# Side-chain replacements in a minibinder against a flavin-nucleotide-binding protein

The target is a flavin-nucleotide-binding protein from Micrococcaceae, or possibly one domain of it: MMFEHPENKPVLTLTEEQCRKLLDNTRHGRFAFADGPKIEIFPINYVRDGDLLYFRTAPGSKLAAAEHGLDVAFETDGILPEQAWSVVVRGVARMVTDTAELDHVRQLGIAPWVPTLKDFFASISIEELSGRHFIFGRQPERDEDGGFRYDPDLKTSEPPRHPDTSRLSRHDGSAN

The starting design is a 64-residue helical minibinder: QYDQYLYGYILLFMVFYDNFEEYDGEGISDEELEELIALARRNRDNPEARRFLRFLEEVRRRRR

Computed backbone of the complex, before any changes:
Amino acid sequence: MMFEHPENKPVLTLTEEQCRKLLDNTRHGRFAFADGPKIEIFPINYVRDGDLLYFRTAPGSKLAAAEHGLDVAFETDGILPEQAWSVVVRGVARMVTDTAELDHVRQLGIAPWVPTLKDFFASISIEELSGRHFIFGRQPERDEDGGFRYDPDLKTSEPPRHPDTSRLSRHDGSAN
Amino acid sequence: QYDQYLYGYILLFMVFYDNFEEYDGEGISDEELEELIALARRNRDNPEARRFLRFLEEVRRRRR
Repeated sequence: MMFEHPENKPVLTLTEEQCRKLLDNTRHGRFAFADGPKIEIFPINYVRDGDLLYFRTAPGSKLAAAEHGLDVAFETDGILPEQAWSVVVRGVARMVTDTAELDHVRQLGIAPWVPTLKDFFASISIEELSGRHFIFGRQPERDEDGGFRYDPDLKTSEPPRHPDTSRLSRHDGSAN
Repeated sequence: QYDQYLYGYILLFMVFYDNFEEYDGEGISDEELEELIALARRNRDNPEARRFLRFLEEVRRRRR
């Protein structure tokens, strides 16, 4: 197995560093927020810059969420035939209005949804960050006690770092 | 035919190993290695695919 999981588990919790690398190398995701009693979800094109995800949007409910400073979620993922990953961000959406910040964001190369329209820019603060890596296997077979068995050829990588970074991040996460 | 899986594999190697040239090839079966080599070869017009192919071929060479 190219990427081993500890104890042959099919799901690995990614470190914050691994999550940030995934965010740095992907450009599309899903932006979600509450609009009254409904939850809205939309595709966005984005770029991570530090602790912010910047995106470009036309007027509408996405921009309104940023104008109102709503609590939001963002998700991006990648799927391969035998494995996948997913990263979730929770934070606050804000409209980008500062001229110097706008000049910076315009240089990040965020693709427009409609290339001929003037768009607005918004950001999502990265307040919570979580990610998972999944190894797909054969469908589990039912055994005599009703349990499931995984393919014994599945392997695991090094344990992810513990996400507790409030104190000393030098504690390696080999204890799970 | 566009092969988006190549970029997905390169990305995961970068995430797990920082720099895929430092990966020693442990944990890839010979069959998996040959599948990745074939994938990278089909995409050799892309500079990242050529870099990845050189790495994969070096891993294969070390096994022989």

The site combines the target's N-terminal loop (M1, M2, F3), a helical face (Q18, K21, L22, N25), strand residues (L12, L80, Q83, W85, H133) and the loop holding P81 and E82. The binder lays its first helix across this surface, while the following loop and second helix meet the target's N-terminus.

All structures and binding effects here are computed, not measured. Each mutant is made from, and compared with, the best design so far, called the incumbent.

## G8Q and I28L

Predicted binding is improved by G8Q with I28L. Binder G8, in the first helix, only grazes target L80, whereas glutamine packs against L80 and hydrogen bonds to target W85. In the binder's loop, L28 rests on target M2 just as isoleucine does. The new contacts and glutamine's greater helix propensity make Q8 the likelier contributor, although the replacements are not tested separately. Both are carried forward.

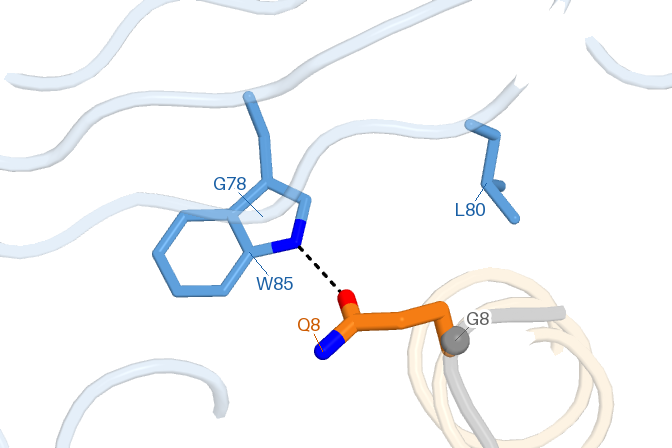
G8Q beside target G78, L80 and W85, with the old residue in gray, the new side chain in orange and target residues in blue. In every panel, a dashed line is a polar contact in that particular model; the text goes by what most predictions agree on, which may be fewer bonds.

## V15N and D18W

With V15N and D18W, predicted affinity falls sharply, and the mutant cannot be placed on the target with confidence. In the incumbent, binder V15 packs against target Q18 and L22, and binder D18 forms a salt bridge with target K21, despite lying near the like-charged target E17. Asparagine makes a hydrophobic contact polar, and tryptophan exchanges a charge for bulk. Either could be responsible, and neither is kept.

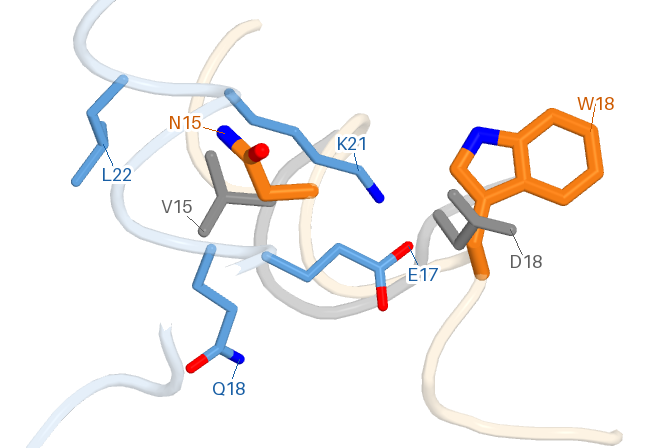
V15N and D18W laid onto the incumbent's pose, near target E17, Q18, K21 and L22.

## Y9W and M14H

The predicted effect of Y9W with M14H is negative. Binder Y9 packs on target M2, L80 and E82 and hydrogen bonds to E82. Tryptophan retains M2 and L80 and reaches target F3, but loses E82 altogether. Along the same helix, binder M14 only brushes target K21 and N25, while histidine packs on K21. The added packing may fail to repay the lost hydrogen bond, though histidine could carry its own cost. The incumbent stays.

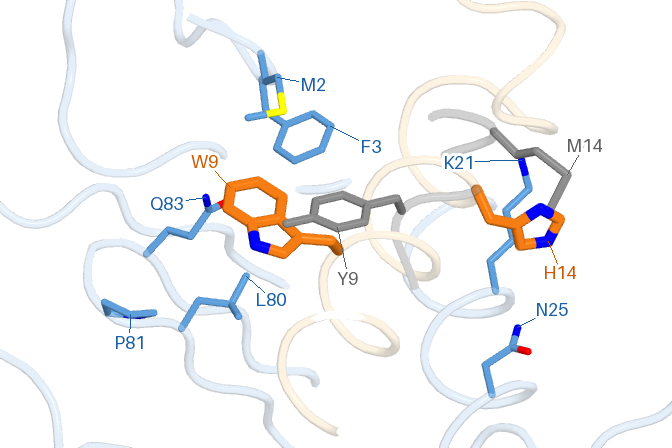
Y9W and M14H with target M2, F3, K21, N25, L80, P81 and Q83.

## N19D and E35R

Predicted affinity rises with N19D and E35R. Binder position 19 lies in the loop and position 35 in the second helix, and neither touches the target consistently before or after, so contacts do not explain the gain. The altered charges might favor the binder's own fold, but that is conjecture. This mutant becomes the incumbent.

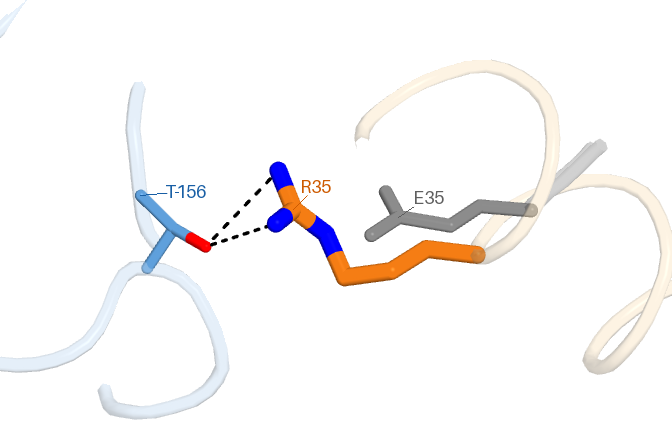
E35R shown with target T156.

## E32Y

E32Y is predicted to be highly damaging. Binder E32, in the second helix, packs on target M2. Tyrosine keeps that contact and adds packing and a hydrogen bond to target E82, while binder F13 gains contact with M2. However, the binder also shifts on the target, so the ring may win its contacts at the expense of the overall fit. Glutamate stays.

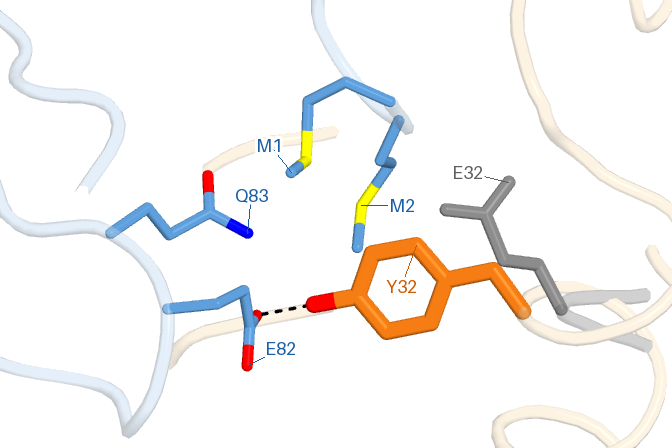
E32Y among target M1, M2, E82 and Q83.

## L12A and M14Y

Combining L12A with M14Y greatly reduces predicted binding, leaving no reliable docked arrangement. Binder L12, midway along the first helix, packs against target F3, Q83 and W85, and alanine is probably too short to fill that space. Tyrosine also adds a ring where binder M14 lightly touches target K21. The two effects cannot be separated here, and the mutant is dropped.

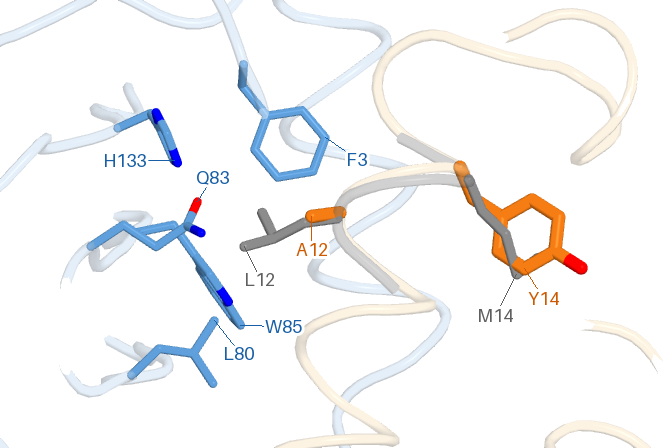
L12A and M14Y laid onto the incumbent's pose, with target F3, L80, Q83, W85 and H133.

## L12Y and R35L

L12Y with R35L has a strongly negative predicted effect, and the binding mode becomes uncertain. Tyrosine brings a rigid ring and a hydroxyl to the space binder L12 occupies between target F3, Q83 and W85. That makes it the more obvious suspect, although binder R35, which has no persistent target contact, arrived in a favorable mutant and may matter too. Neither replacement is retained.

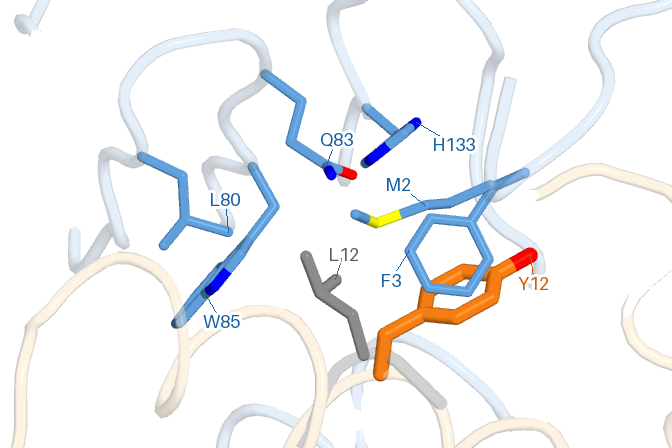
L12Y laid onto the incumbent's pose, near target M2, F3, L80, Q83, W85 and H133.

## L12G

Predicted affinity falls steeply with L12G alone, and no convincing pose remains. Glycine removes the side chain that meets target F3, Q83 and W85, and its flexibility tends to destabilize helices. Both effects may contribute to a loss that belongs to binder position 12 alone. The incumbent is unchanged.

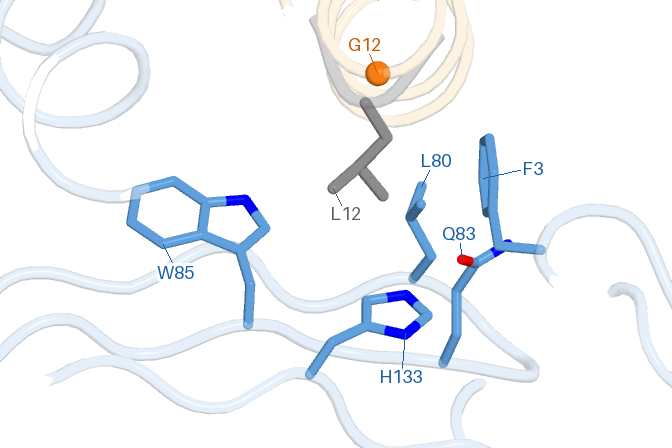
L12G laid onto the incumbent's pose, facing target F3, L80, Q83, W85 and H133.

## F16E

For F16E, predicted binding is severely reduced, and the binder's placement is unresolved. Binder F16, a helical turn beyond its L12, packs against the target's F3, L12, L14 and H133. Glutamate would give up the ring and bring a charge into this largely nonpolar patch, where shedding water is probably costly. Phenylalanine is kept.

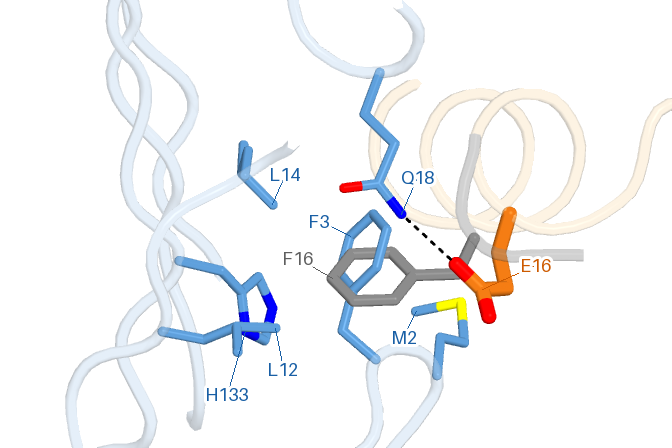
F16E with target M2, F3, L12, L14, Q18 and H133.

## L12F

L12F is predicted to be very damaging, with no trustworthy model of the complex. Phenylalanine is hydrophobic like leucine and might seem a natural partner for target F3 and W85. It is also larger and flatter, so the result suggests that shape matters here as well as hydrophobicity. The binder keeps L12.

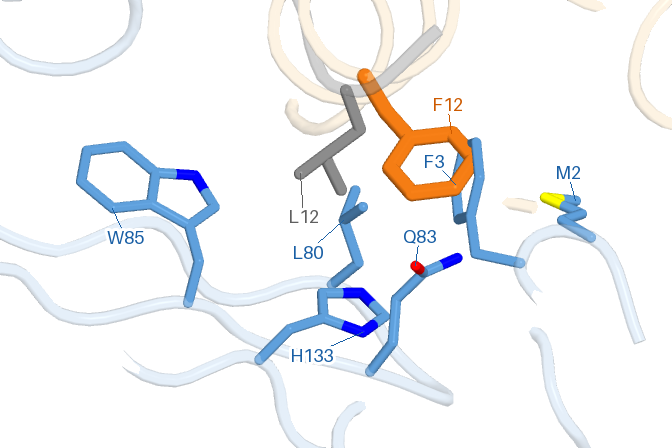
L12F laid onto the incumbent's pose, among target M2, F3, L80, Q83, W85 and H133.

## Y7M and L12I

Predicted affinity drops far below the incumbent's with Y7M and L12I. Binder Y7 hydrogen bonds to the backbone of target N25, whereas methionine makes no lasting contact. Isoleucine at binder position 12 still packs on target F3, Q83 and W85. Target M2 gains contact with binder F13 and loses it with binder E32. The missing hydrogen bond could explain the decline, as could isoleucine's branching next to the helix backbone. Both replacements are discarded.

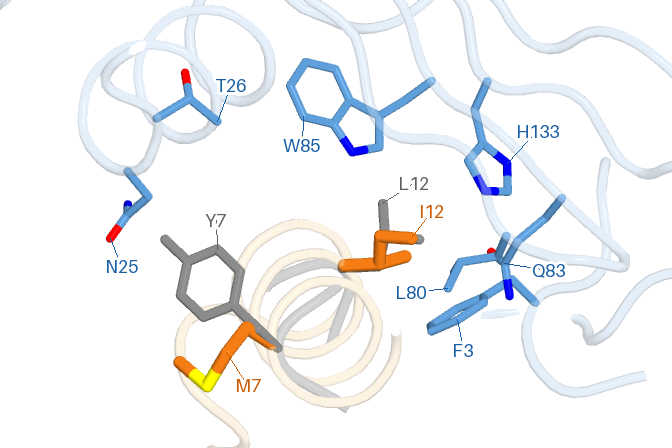
L12I and Y7M with target F3, N25, T26, L80, Q83, W85 and H133.

## L12K

The predicted effect of L12K is strongly negative, and no well-defined pose emerges. Lysine has a hydrocarbon stem but ends in a charge, which target F3, Q83 and W85 cannot neutralize. Together with the other replacements here, this suggests a need for a nonpolar side chain of leucine's size and shape. The incumbent stands.

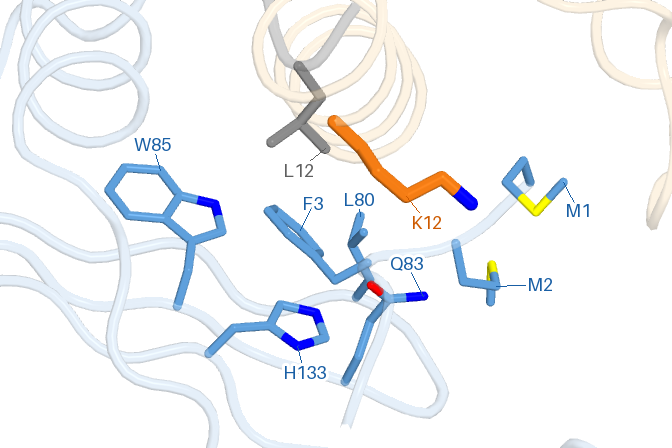
L12K near target M1, M2, F3, L80, Q83, W85 and H133.

## F55W

F55W is predicted to be advantageous. Position 55 lies in the binder's third helix, and neither ring makes sustained contact with the target, so there is no direct interface explanation. The larger ring might steady the binder's fold and thereby its binding face. W55 joins the incumbent.

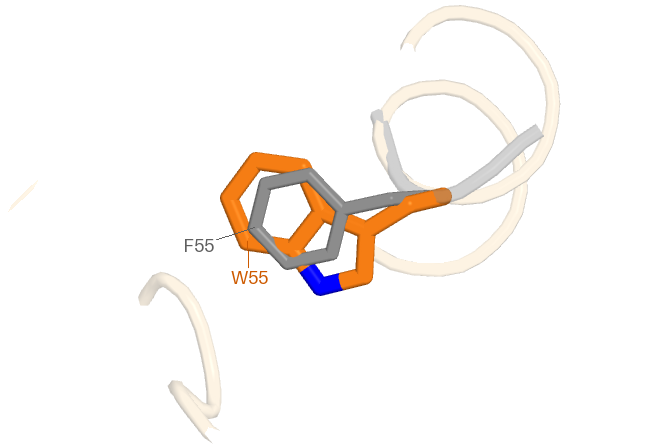
F55W with the old binder laid onto the new pose and no target residue close enough to draw.

## Y17M

Y17M lowers predicted affinity by a wide margin. Binder Y17, at the end of the first helix, packs on target F3 and hydrogen bonds to the backbone of target M2. Methionine preserves the packing but lacks a hydroxyl, and that bond disappears. So does the incumbent's hydrogen bond from binder E32 to the backbone of target M1, suggesting that tyrosine helps hold the target's N-terminus in place. Y17 stays.

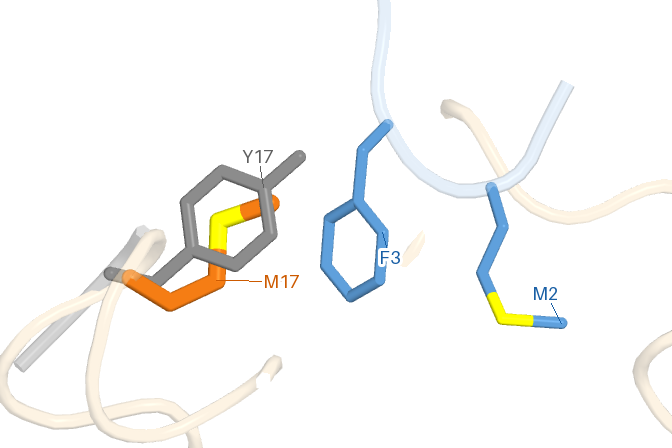
Y17M beside target M2 and F3.

## F16L

Predicted binding is much reduced by F16L. Leucine packs on target M2 and F3 but no longer reaches the target's L12, L14 and H133, and the pose moves. Binder L12 picks up target M2, and binder V15 gains packing and a backbone hydrogen bond with target K21. Meanwhile, binder F13 and Y17 lose target F3, and Y17 loses its bond to M2. Seating the helix apparently takes the ring's reach as well as its nonpolar character. The mutant is set aside.

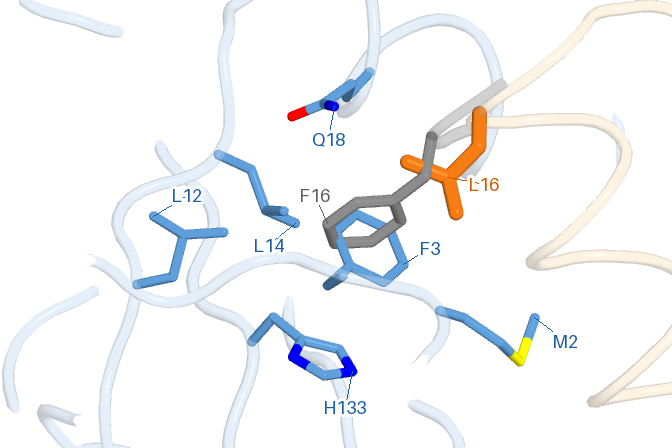
F16L with target M2, F3, L12, L14, Q18 and H133.

## Y5Q and E32D

Y5Q with E32D leaves predicted binding essentially unchanged. Glutamine packs on target L80 and P81, as binder Y5 does. The shorter aspartate retains target M2 but loses the packing and backbone hydrogen bond that binder E32 makes with target M1. Elsewhere, binder R35 forms a salt bridge with target E82, which may compensate. The pair is predicted to be tolerated but is not carried forward.

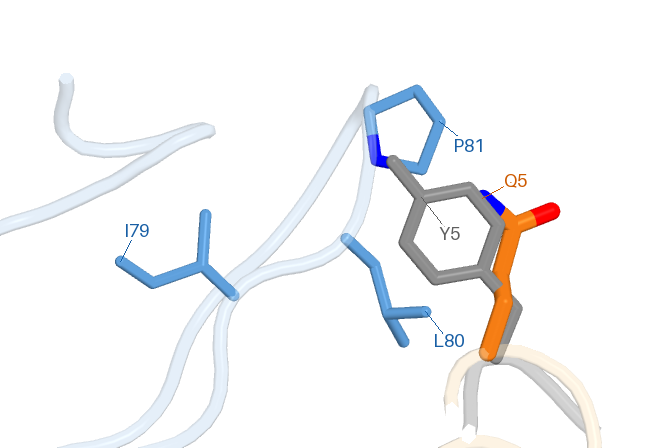
Y5Q next to target I79, L80 and P81.

## The resulting design

The best design carries G8Q, I28L, N19D, E35R and F55W. Its interface is modelled with confidence, and its predicted binding is greatly improved over the start.

Its sequence is: QYDQYLYQYILLFMVFYDDFEEYDGEGLSDEELERLIALARRNRDNPEARRFLRWLEEVRRRRR

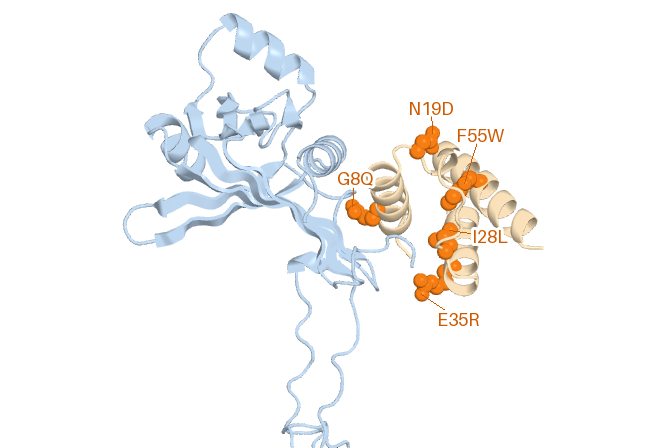
The final complex, with the target in pale blue, the binder in pale orange and side chains that differ from the start as orange spheres.

## What this target wants from a binder

The predictions favor a helix with a closely fitted nonpolar center: binder L12 against target F3, Q83 and W85, and binder F16 against the target's F3, L12, L14 and H133. They disfavor glycine, a ring or lysine at position 12, and glutamate or leucine at position 16. Binder L11, F13, L28 and L36 supply further hydrophobic packing, though their individual contributions are untested.

Around this center, the predictions favor side chains that hydrogen bond. The clearest case is binder Y17, which reaches the backbone of target M2. Support comes only from paired replacements for binder Q8 with target W85, Y9 with target E82 and Y7 with target N25, and likewise for binder V15's packing and D18's salt bridge to target K21.

At the edge, the predictions accept glutamine at binder position 5 together with aspartate at 32, but disfavor tyrosine at 32. Extra contacts that come with a displaced binder are not rewarded in these mutants. Away from direct contact, the predictions favor W55 and the combination of D19 and R35, for reasons the interface does not reveal.